Fitting a nanobody to a Prevotella sorting domain

How do you get a protein to hold on to a surface where oily, aromatic, amide and acidic side chains sit close together? Covering the oily ones is favorable, but covering a polar group costs it its water, and something has to make up for that. This is the problem posed by the strands and loops of our target, a secretion system C-terminal sorting domain-containing protein from Prevotella sp. P3-122.

Here is the target: MRVSCNDNTCVINVDVESKYPTTCCIYTLNGQLVANLAQEAKLSTGTHVFTHLYNKKGTYLVYFENGNIINIKKIIIK

And here is our starting nanobody: QVQLVESGGGLVQAGDSLRLSCAASGRTSSIKAVAWFRQAPGKEREFVAAIFWIALYPYYADSVRGRFTISKDNAKNTVNLRMNSLKSEDTAIYYCAARTRASGSSVAYPEDYDYWGQGTQVTVSS

Backbone model:
């Protein structure tokens, strides 16, 4: 998973490597849900792109899951 | 099917440290996160800390951040809560919980947790 942010807009690139459902969401550091970008979605194998616009400065976690692959990336919106 | 067994509770004095353990068994590969919740008499169940099962990323309630540490022993499928600088306000029954879904809700939301231990009493005297 690769995350690229410009100002308060982030582009999230995830690699779906299995046919299992895909989940991608954003949390605050306290574990509160900010955005649900995909919820157990049946995505084709390959790279998928999500865009999220943050309305508040802060530190966030981007959570990605596909089968047994889990990635978490911390991002800072200034 | 996941079973959780808590241990390590007891009676301690304010300022002491205590370590709680949660041993997970059964279909542990289905676990997405494990959390500790606590409930004091007459209060609602309160989130304490959580850890994602594979990524090992921790979350803490503000009331315990800096004092408590959640960790996972991968070899034993055990989640530990090290509690330092205990206060009387930390007195509660502590529950270990596991969720098997990457739900769209907060990791602090108890209704997203599918499996629960029986709880272990922690009592902090002044």
């Amino acid at each position: 998973m690769r995350v690229s942010c410009n100002d308060n807009t982030c582009v999230i690139n995830v690699d779906v490597e299995s046919k299992y459902p895909t989940t991608c969401c954003i949390y605050t550091l306290n574990g509160q849900l900010v955005a649900n970008l995909a919820q157990e979605a049946k995505l084709s194998t390959g790279t998928h792109v999500f865009t999220h616009l943050y309305n508040k400065k802060g530190t966030y976690l981007v959570y990605f899951e596909n089968g047994n692959i889990i990635n978490i990336k911390k991002i800072i919106i200034k | 099917q996941v079973q959780l067994v808590e241990s390590g509770g007891g009676l301690v004095q304010a300022g002491d440290s205590l370590r709680l353990s949660c041993a997970a068994s059964g279909r542990t590969s289905s676990i997405k996160a494990v959390a500790w919740f606590r409930q004091a008499p007459g209060k609602e169940r309160e989130f304490v800390a959580a850890i994602f099962w594979i990524a090992l990323y921790p979350y803490y309630a503000d009331s315990v951040r800096g004092r408590f540490t959640i960790s996972k022993d991968n070899a034993k499928n055990t989640v530990n809560l090290r509690m330092n600088s205990l206060k009387s306000e930390d007195t509660a029954i502590y529950y270990c919980a596991a969720r098997t879904r990457a739900s769209g809700s907060s990791v602090a939301y108890p209704e997203d947790y599918d499996y629960w231990g029986q709880g272990t009493q922690v009592t902090v005297s002044s």

Every structure is a prediction, and every verdict on binding is computed from those structures rather than measured. We number both chains sequentially, without an antibody scheme. All edits are to the binder, and each mutant is built on the running best, initially the starting design.

Mutant 1. We change valine 107 to threonine, in CDR3. The starting design has no reliable pose, so we cannot say what valine touches. Compared with the running best, this binder shows a predicted loss of affinity. Its placement is just as uncertain, leaving no contacts to interpret.

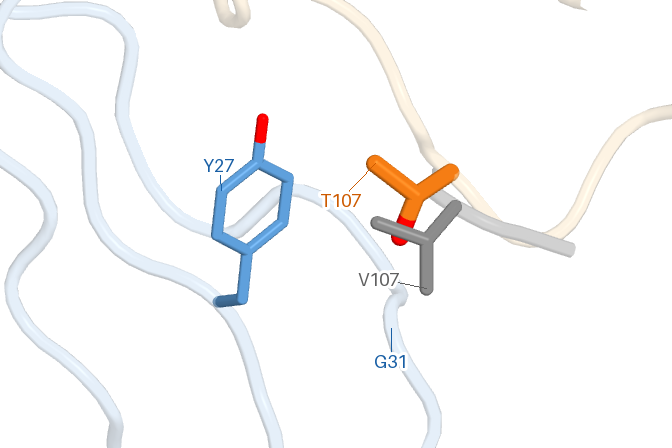
Valine 107 to threonine near target Tyr27 and Gly31, with the old side chain gray, the new one orange and target residues blue. The close-ups each come from a single predicted structure, whose polar contacts are dashed; a bond that most other predictions lack is treated as absent in the text.

Mutant 2. Next door, we change serine 106 to arginine, again with no known contacts. If this edit goes ahead, the running best is expected to remain the better binder. The long, charged side chain brings no trustworthy pose.

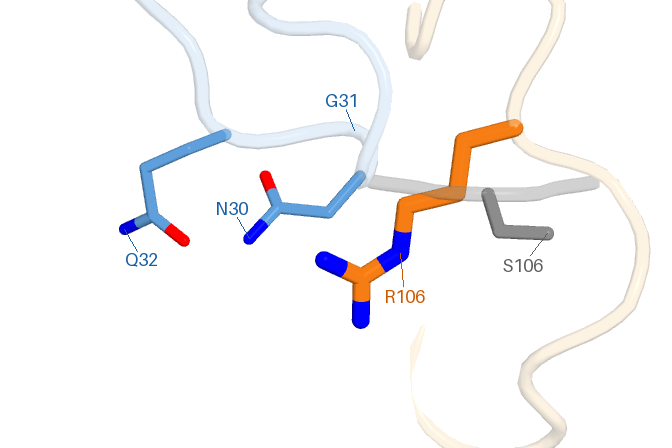
Serine 106 to arginine, superimposed, near target Asn30, Gly31 and Gln32.

Mutant 3. We change valine 107 to asparagine, its partners still unknown. This should make predicted binding weaker. The pose stays unresolved, though two polar replacements now hint that this position prefers a nonpolar side chain.

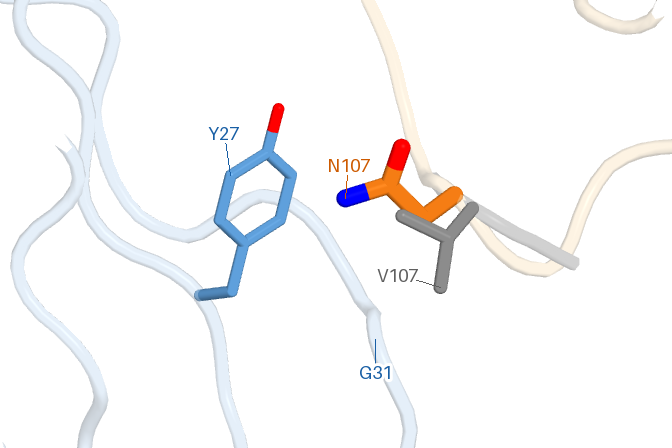
Valine 107 to asparagine near target Tyr27 and Gly31.

Mutant 4. We change alanine 55 to valine in CDR2 and valine 107 to phenylalanine; neither old residue has assignable contacts. The pair is predicted to leave the nanobody less able to bind. With no dependable pose, we cannot say why or blame either edit.

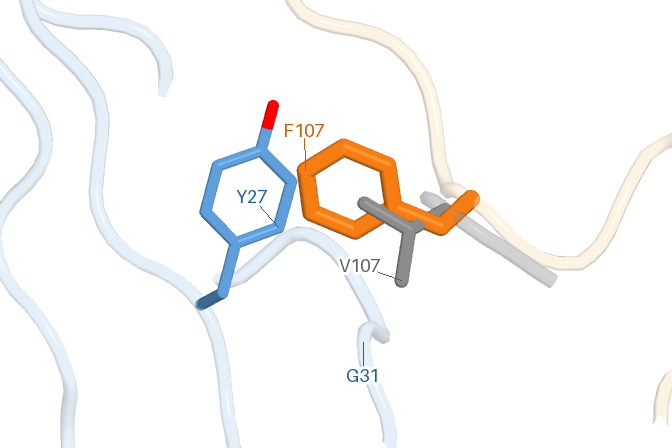
Valine 107 to phenylalanine near target Tyr27 and Gly31.

Mutant 5. We change alanine 55 to valine and tyrosine 59 to isoleucine, both in CDR2 and both without known partners. Against the running best, this binder shows a computed gain in affinity, and we keep both edits. A credible pose appears: Val55 rests on target Ile70 and Ile72, and Ile59 on target Asn30, Gly31 and Leu61. Compact hydrocarbon side chains plausibly suit these surfaces, but the two edits share the credit.

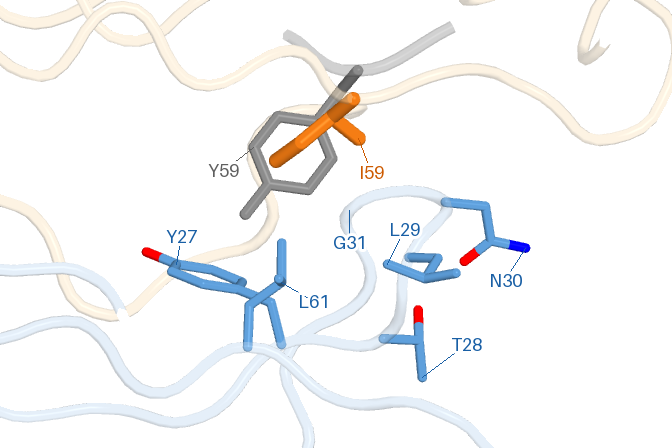
Tyrosine 59 to isoleucine near target residues Tyr27 to Gly31 and Leu61.

Mutant 6. We change phenylalanine 52 to glutamate. This CDR2 ring lies against target Tyr27, Tyr63 and Ile72. With this edit, the running best is predicted to stay far ahead. The pose is no longer reliable, probably because a charge is ill suited to that aromatic and oily patch.

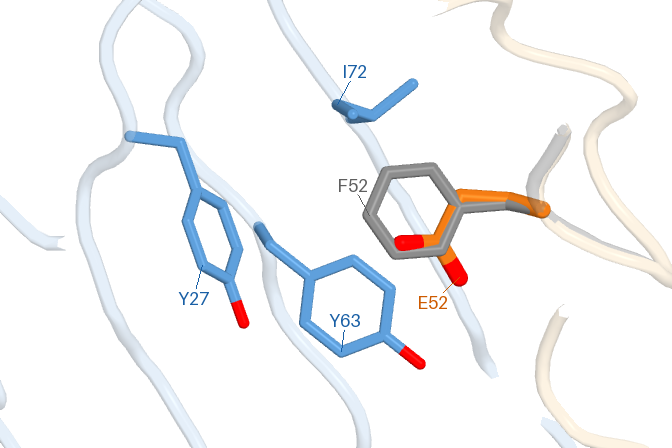
Phenylalanine 52 to glutamate, superimposed, near target Tyr27, Tyr63 and Ile72.

Mutant 7. We change serine 106 to leucine. The serine hydrogen-bonds to the backbone of target Gly31. Adding leucine is expected to weaken binding. It leans on target Gln32 and Leu33, but that packing apparently cannot replace what a small hydroxyl group offers the loop backbone.

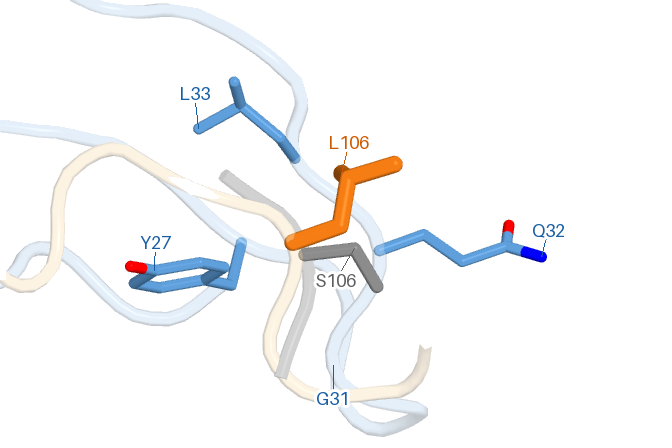
Serine 106 to leucine near target Tyr27, Gly31, Gln32 and Leu33.

Mutant 8. We change phenylalanine 52 to tyrosine, adding a hydroxyl to the ring that meets target Tyr27, Tyr63 and Ile72. This variant is predicted to be much less able to bind. The model cannot place it confidently. Perhaps the hydroxyl finds neither room nor a partner.

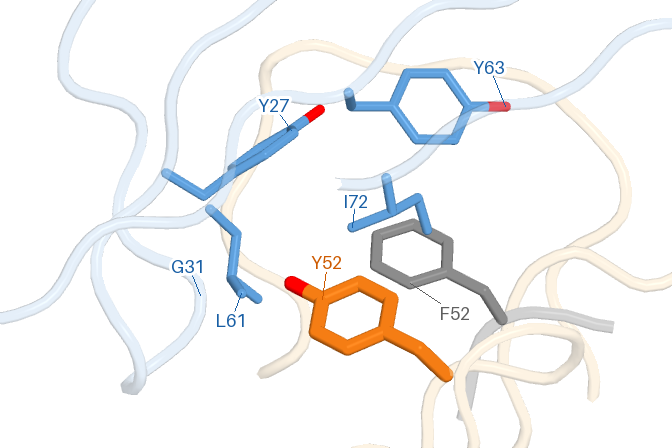
Phenylalanine 52 to tyrosine near target Tyr27, Leu61, Tyr63 and Ile72.

Mutant 9. We change valine 55 to proline, where valine touches target Ile70 and Ile72. Relative to the running best, modelled affinity falls. The pose becomes uncertain. Proline is nonpolar too, but its constrained backbone may distort CDR2.

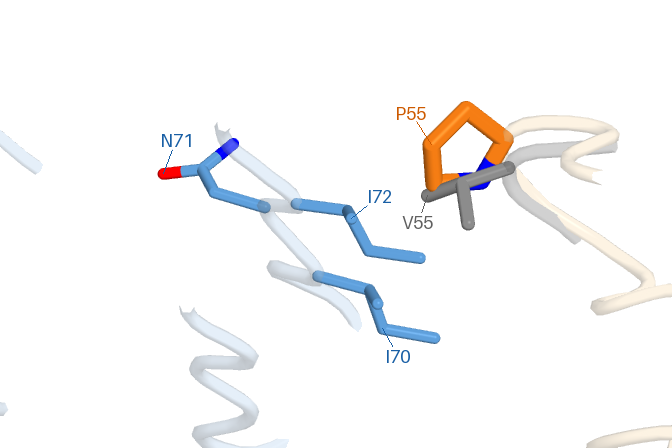
Valine 55 to proline near target Ile70, Asn71 and Ile72.

Mutant 10. We change phenylalanine 52 to leucine, at the contact with target Tyr27, Tyr63 and Ile72. If we make this edit, the running best is expected to be much the better binder. Again there is no convincing pose. Taken together, the three replacements suggest that this patch wants a flat ring with no polar tip.

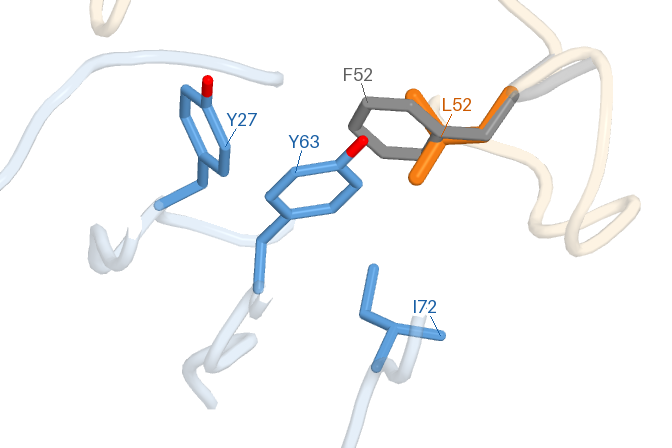
Phenylalanine 52 to leucine, superimposed, near target Tyr27, Tyr63 and Ile72.

Mutant 11. We change lysine 32 to methionine in CDR1 and alanine 102 to arginine in CDR3. The lysine forms a salt bridge with target Glu65, and the alanine's backbone hydrogen-bonds to target Gln39. Together the edits should tighten predicted binding, so both go forward. Met32 settles on target Tyr63, while Arg102 takes over the Glu65 salt bridge, packs against Glu40 and Glu65, and hydrogen-bonds to Glu40 through its backbone. Binder Ser106 gains contact with target Gln32, though Ser103 and Ser105 lose backbone hydrogen bonds to target Tyr27. The likely benefit is new packing with the acid still paired.

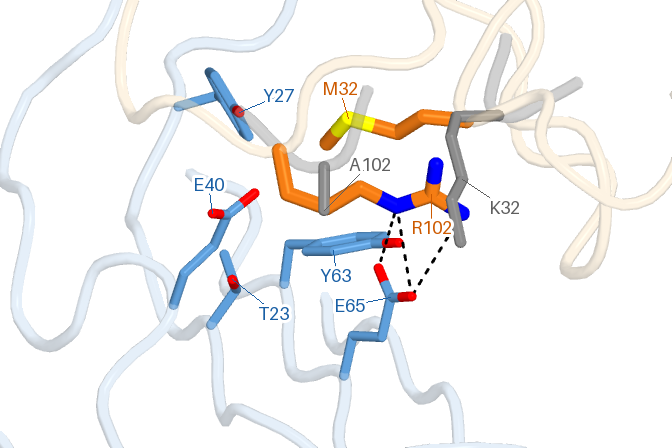
Lysine 32 to methionine and alanine 102 to arginine near target Thr23, Tyr27, Glu40, Tyr63 and Glu65.

Mutant 12. We change phenylalanine 52 to tyrosine and arginine 102 to alanine. The ring touches target Tyr27, Tyr63 and Ile72; the arginine engages target Glu40 and Glu65. The resulting nanobody is predicted to be far less able to bind, and has no reliable pose. Tyrosine alone had that effect earlier, so we learn little about the arginine.

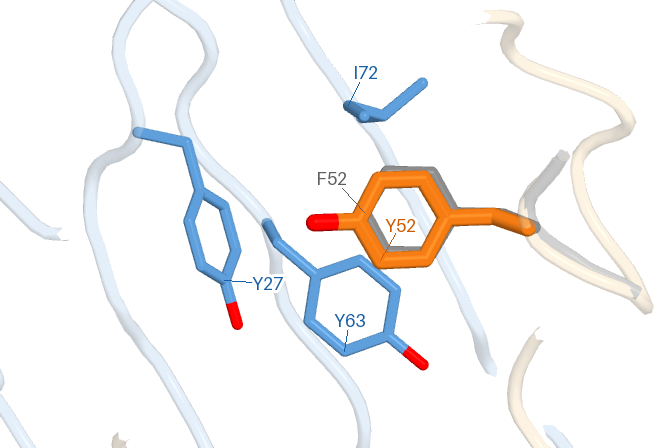
Phenylalanine 52 to tyrosine, superimposed, near target Tyr27, Tyr63 and Ile72.

Mutant 13. We change arginine 102 to histidine, alone, at the contact with target Glu40 and Glu65. Beside the running best, this binder shows lower computed affinity. Histidine only grazes Glu40, and the salt bridge is gone. At target Gln32, binder Tyr109 gains a hydrogen bond as Ser106 loses its packing. Shorter and mostly neutral, histidine probably lacks the reach and charge these acids favor.

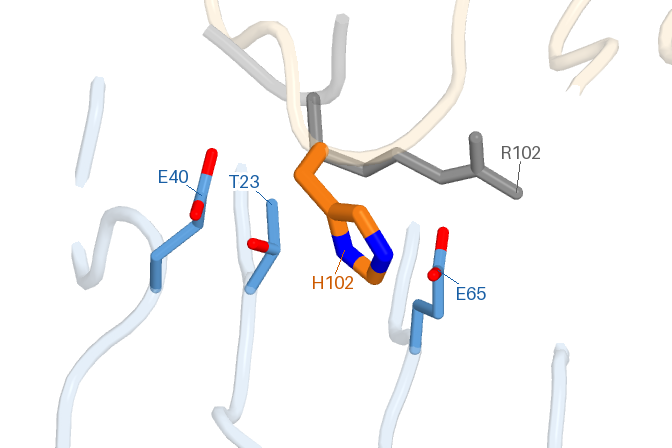
Arginine 102 to histidine near target Thr23, Glu40 and Glu65.

Mutant 14. We change tyrosine 57 to serine in CDR2, where the ring covers target Leu61 and Ile72. With this edit, the running best is predicted to be roughly matched, and we retain tyrosine. Serine still touches Ile72, and binder framework Arg65 gains contact with target Leu29. The ring seems dispensable in this setting.

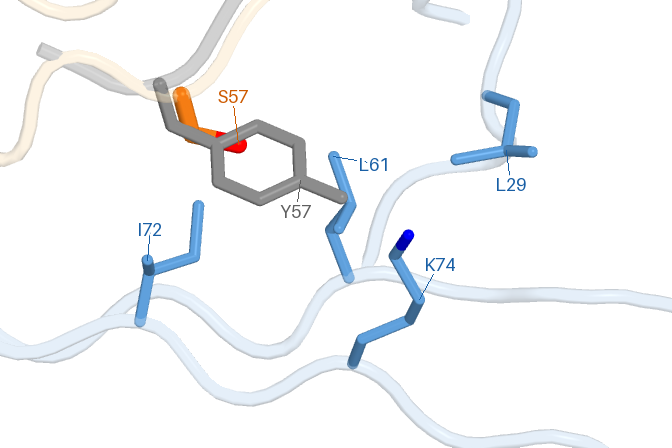
Tyrosine 57 to serine near target Leu29, Leu61, Ile72 and Lys74.

Mutant 15. We change valine 107 to phenylalanine. Valine rests on target Tyr27 and makes a backbone-to-backbone hydrogen bond with target Gly31. The edit is expected to tighten binding, and we carry it forward. Phenylalanine preserves both contacts and also packs against Gly31, although binder Ile59 loses touch with target Leu61. A broad ring likely covers the surface that glycine leaves open. The same edit was in mutant 4, which fared worse, so context seems to matter.

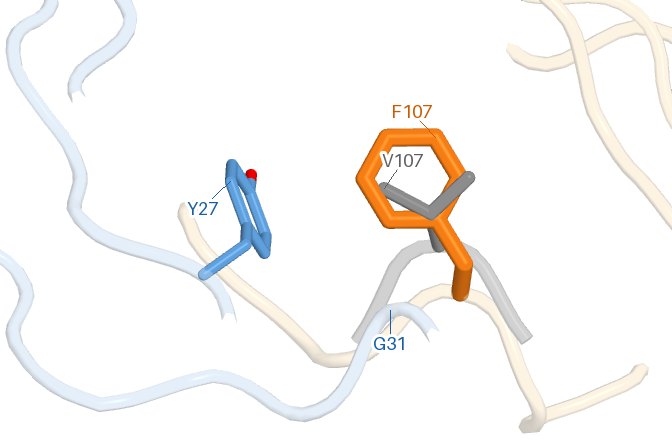
Valine 107 to phenylalanine near target Tyr27 and Gly31.

Mutant 16. We change methionine 32 to lysine and serine 103 to leucine. Methionine touches target Tyr63, while serine only brushes target Gln39. This variant is predicted to bind about equally well, and we leave it aside. Lys32 regains its salt bridge to target Glu65, and Leu103 takes over Tyr63. Hydrogen bonds appear to target Tyr27, Leu29 and Asn30, but Phe52 and Arg102 lose some packing. The gains and losses appear to cancel.

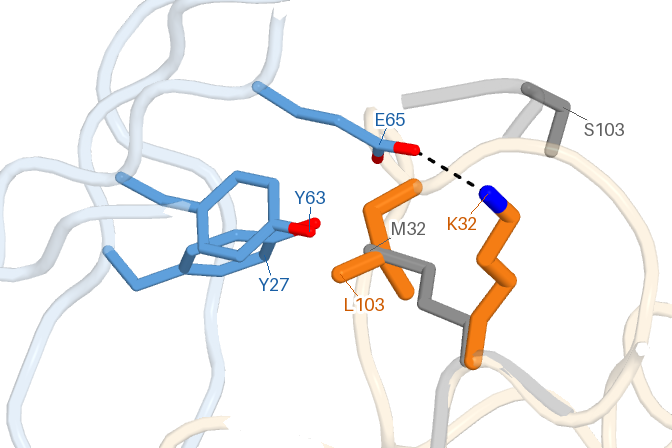
Methionine 32 to lysine and serine 103 to leucine, superimposed, near target Tyr27, Tyr63 and Glu65.

Mutant 17. We change valine 55 to glutamine and arginine 102 to threonine. Valine touches target Ile70 and Ile72; arginine now lies along target Thr23, Glu40 and Glu65, with its salt bridge intact. Against the running best, predicted affinity drops. Gln55 packs on Ile72 and hydrogen-bonds to its backbone, but both it and binder Ile54 lose Ile70. Thr102 merely skims Thr23 and Glu40. Other contacts shift both ways, and the lost packing, the lost salt bridge or both could be responsible.

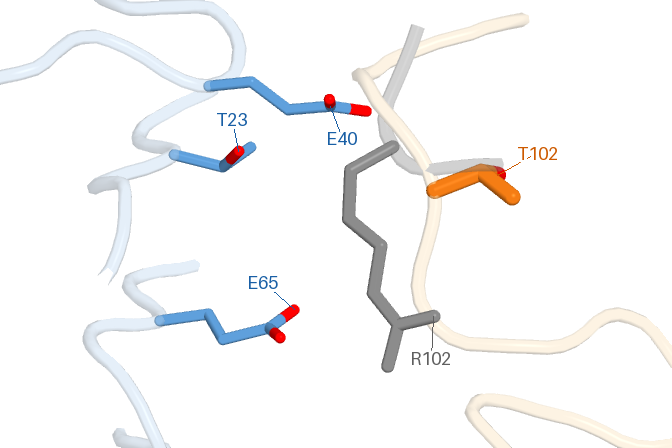
Arginine 102 to threonine near target Thr23, Glu40 and Glu65.

Mutant 18. We change tyrosine 57 to serine and isoleucine 59 to tryptophan. Tyrosine touches target Leu61 and Ile72, and isoleucine target Asn30 and Gly31. If these edits go ahead, the running best is expected to be by far the better binder. No credible pose remains. Serine was tolerated earlier, so we suspect tryptophan crowds the target loop, though it is never tested alone.

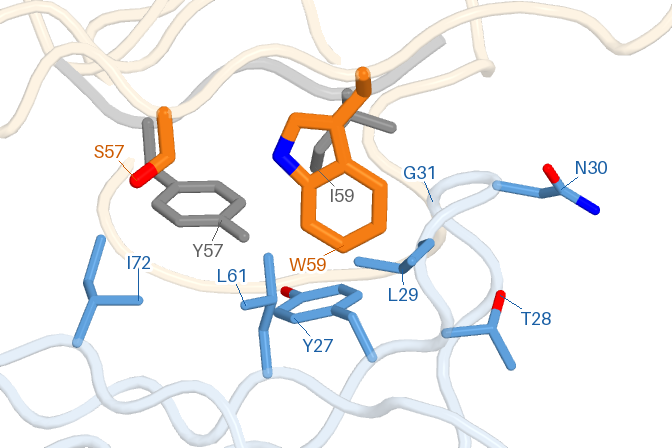
Tyrosine 57 to serine and isoleucine 59 to tryptophan near target residues Tyr27 to Gly31, Leu61 and Ile72.

The best design overall is mutant 15, carrying Met32, Val55, Ile59, Arg102 and Phe107. It is predicted to bind far better than the start, with moderate confidence in its interface.

Its sequence is: QVQLVESGGGLVQAGDSLRLSCAASGRTSSIMAVAWFRQAPGKEREFVAAIFWIVLYPIYADSVRGRFTISKDNAKNTVNLRMNSLKSEDTAIYYCAARTRRSGSSFAYPEDYDYWGQGTQVTVSS

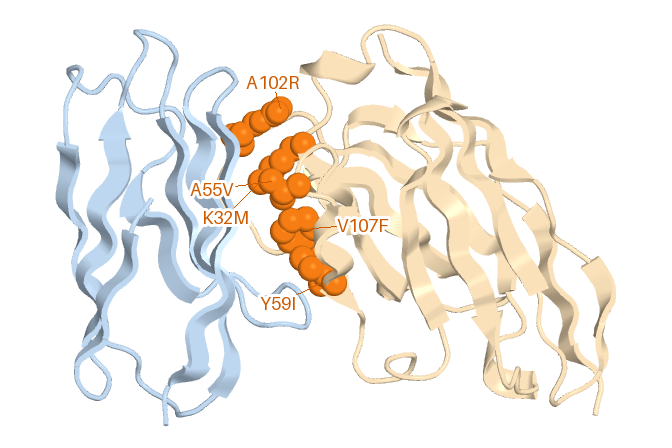
The whole complex, with the target pale blue, the binder pale orange and side chains that differ from the start as orange spheres.

So what does this target want? The predictions favor a nonpolar center: binder Phe52 against target Tyr27, Tyr63 and Ile72, and Phe107 over target Tyr27 and Gly31. Around it, they favor compact hydrocarbons, with binder Ile54 and Val55 at the target's isoleucines and Ile59 at its Asn30 and Gly31. Target Glu65 seems to want a long positive partner, supplied by Arg102, and the loop backbone a small hydrogen-bonding one, supplied by Ser106. Binder position 57 looks forgiving, and either Met32 or Leu103 can cover target Tyr63. The predictions advise against replacing Phe52, even conservatively, and against proline at 55, shorter neutral residues at 102, bulk at 106, polar side chains at 107 and, less certainly, tryptophan at 59.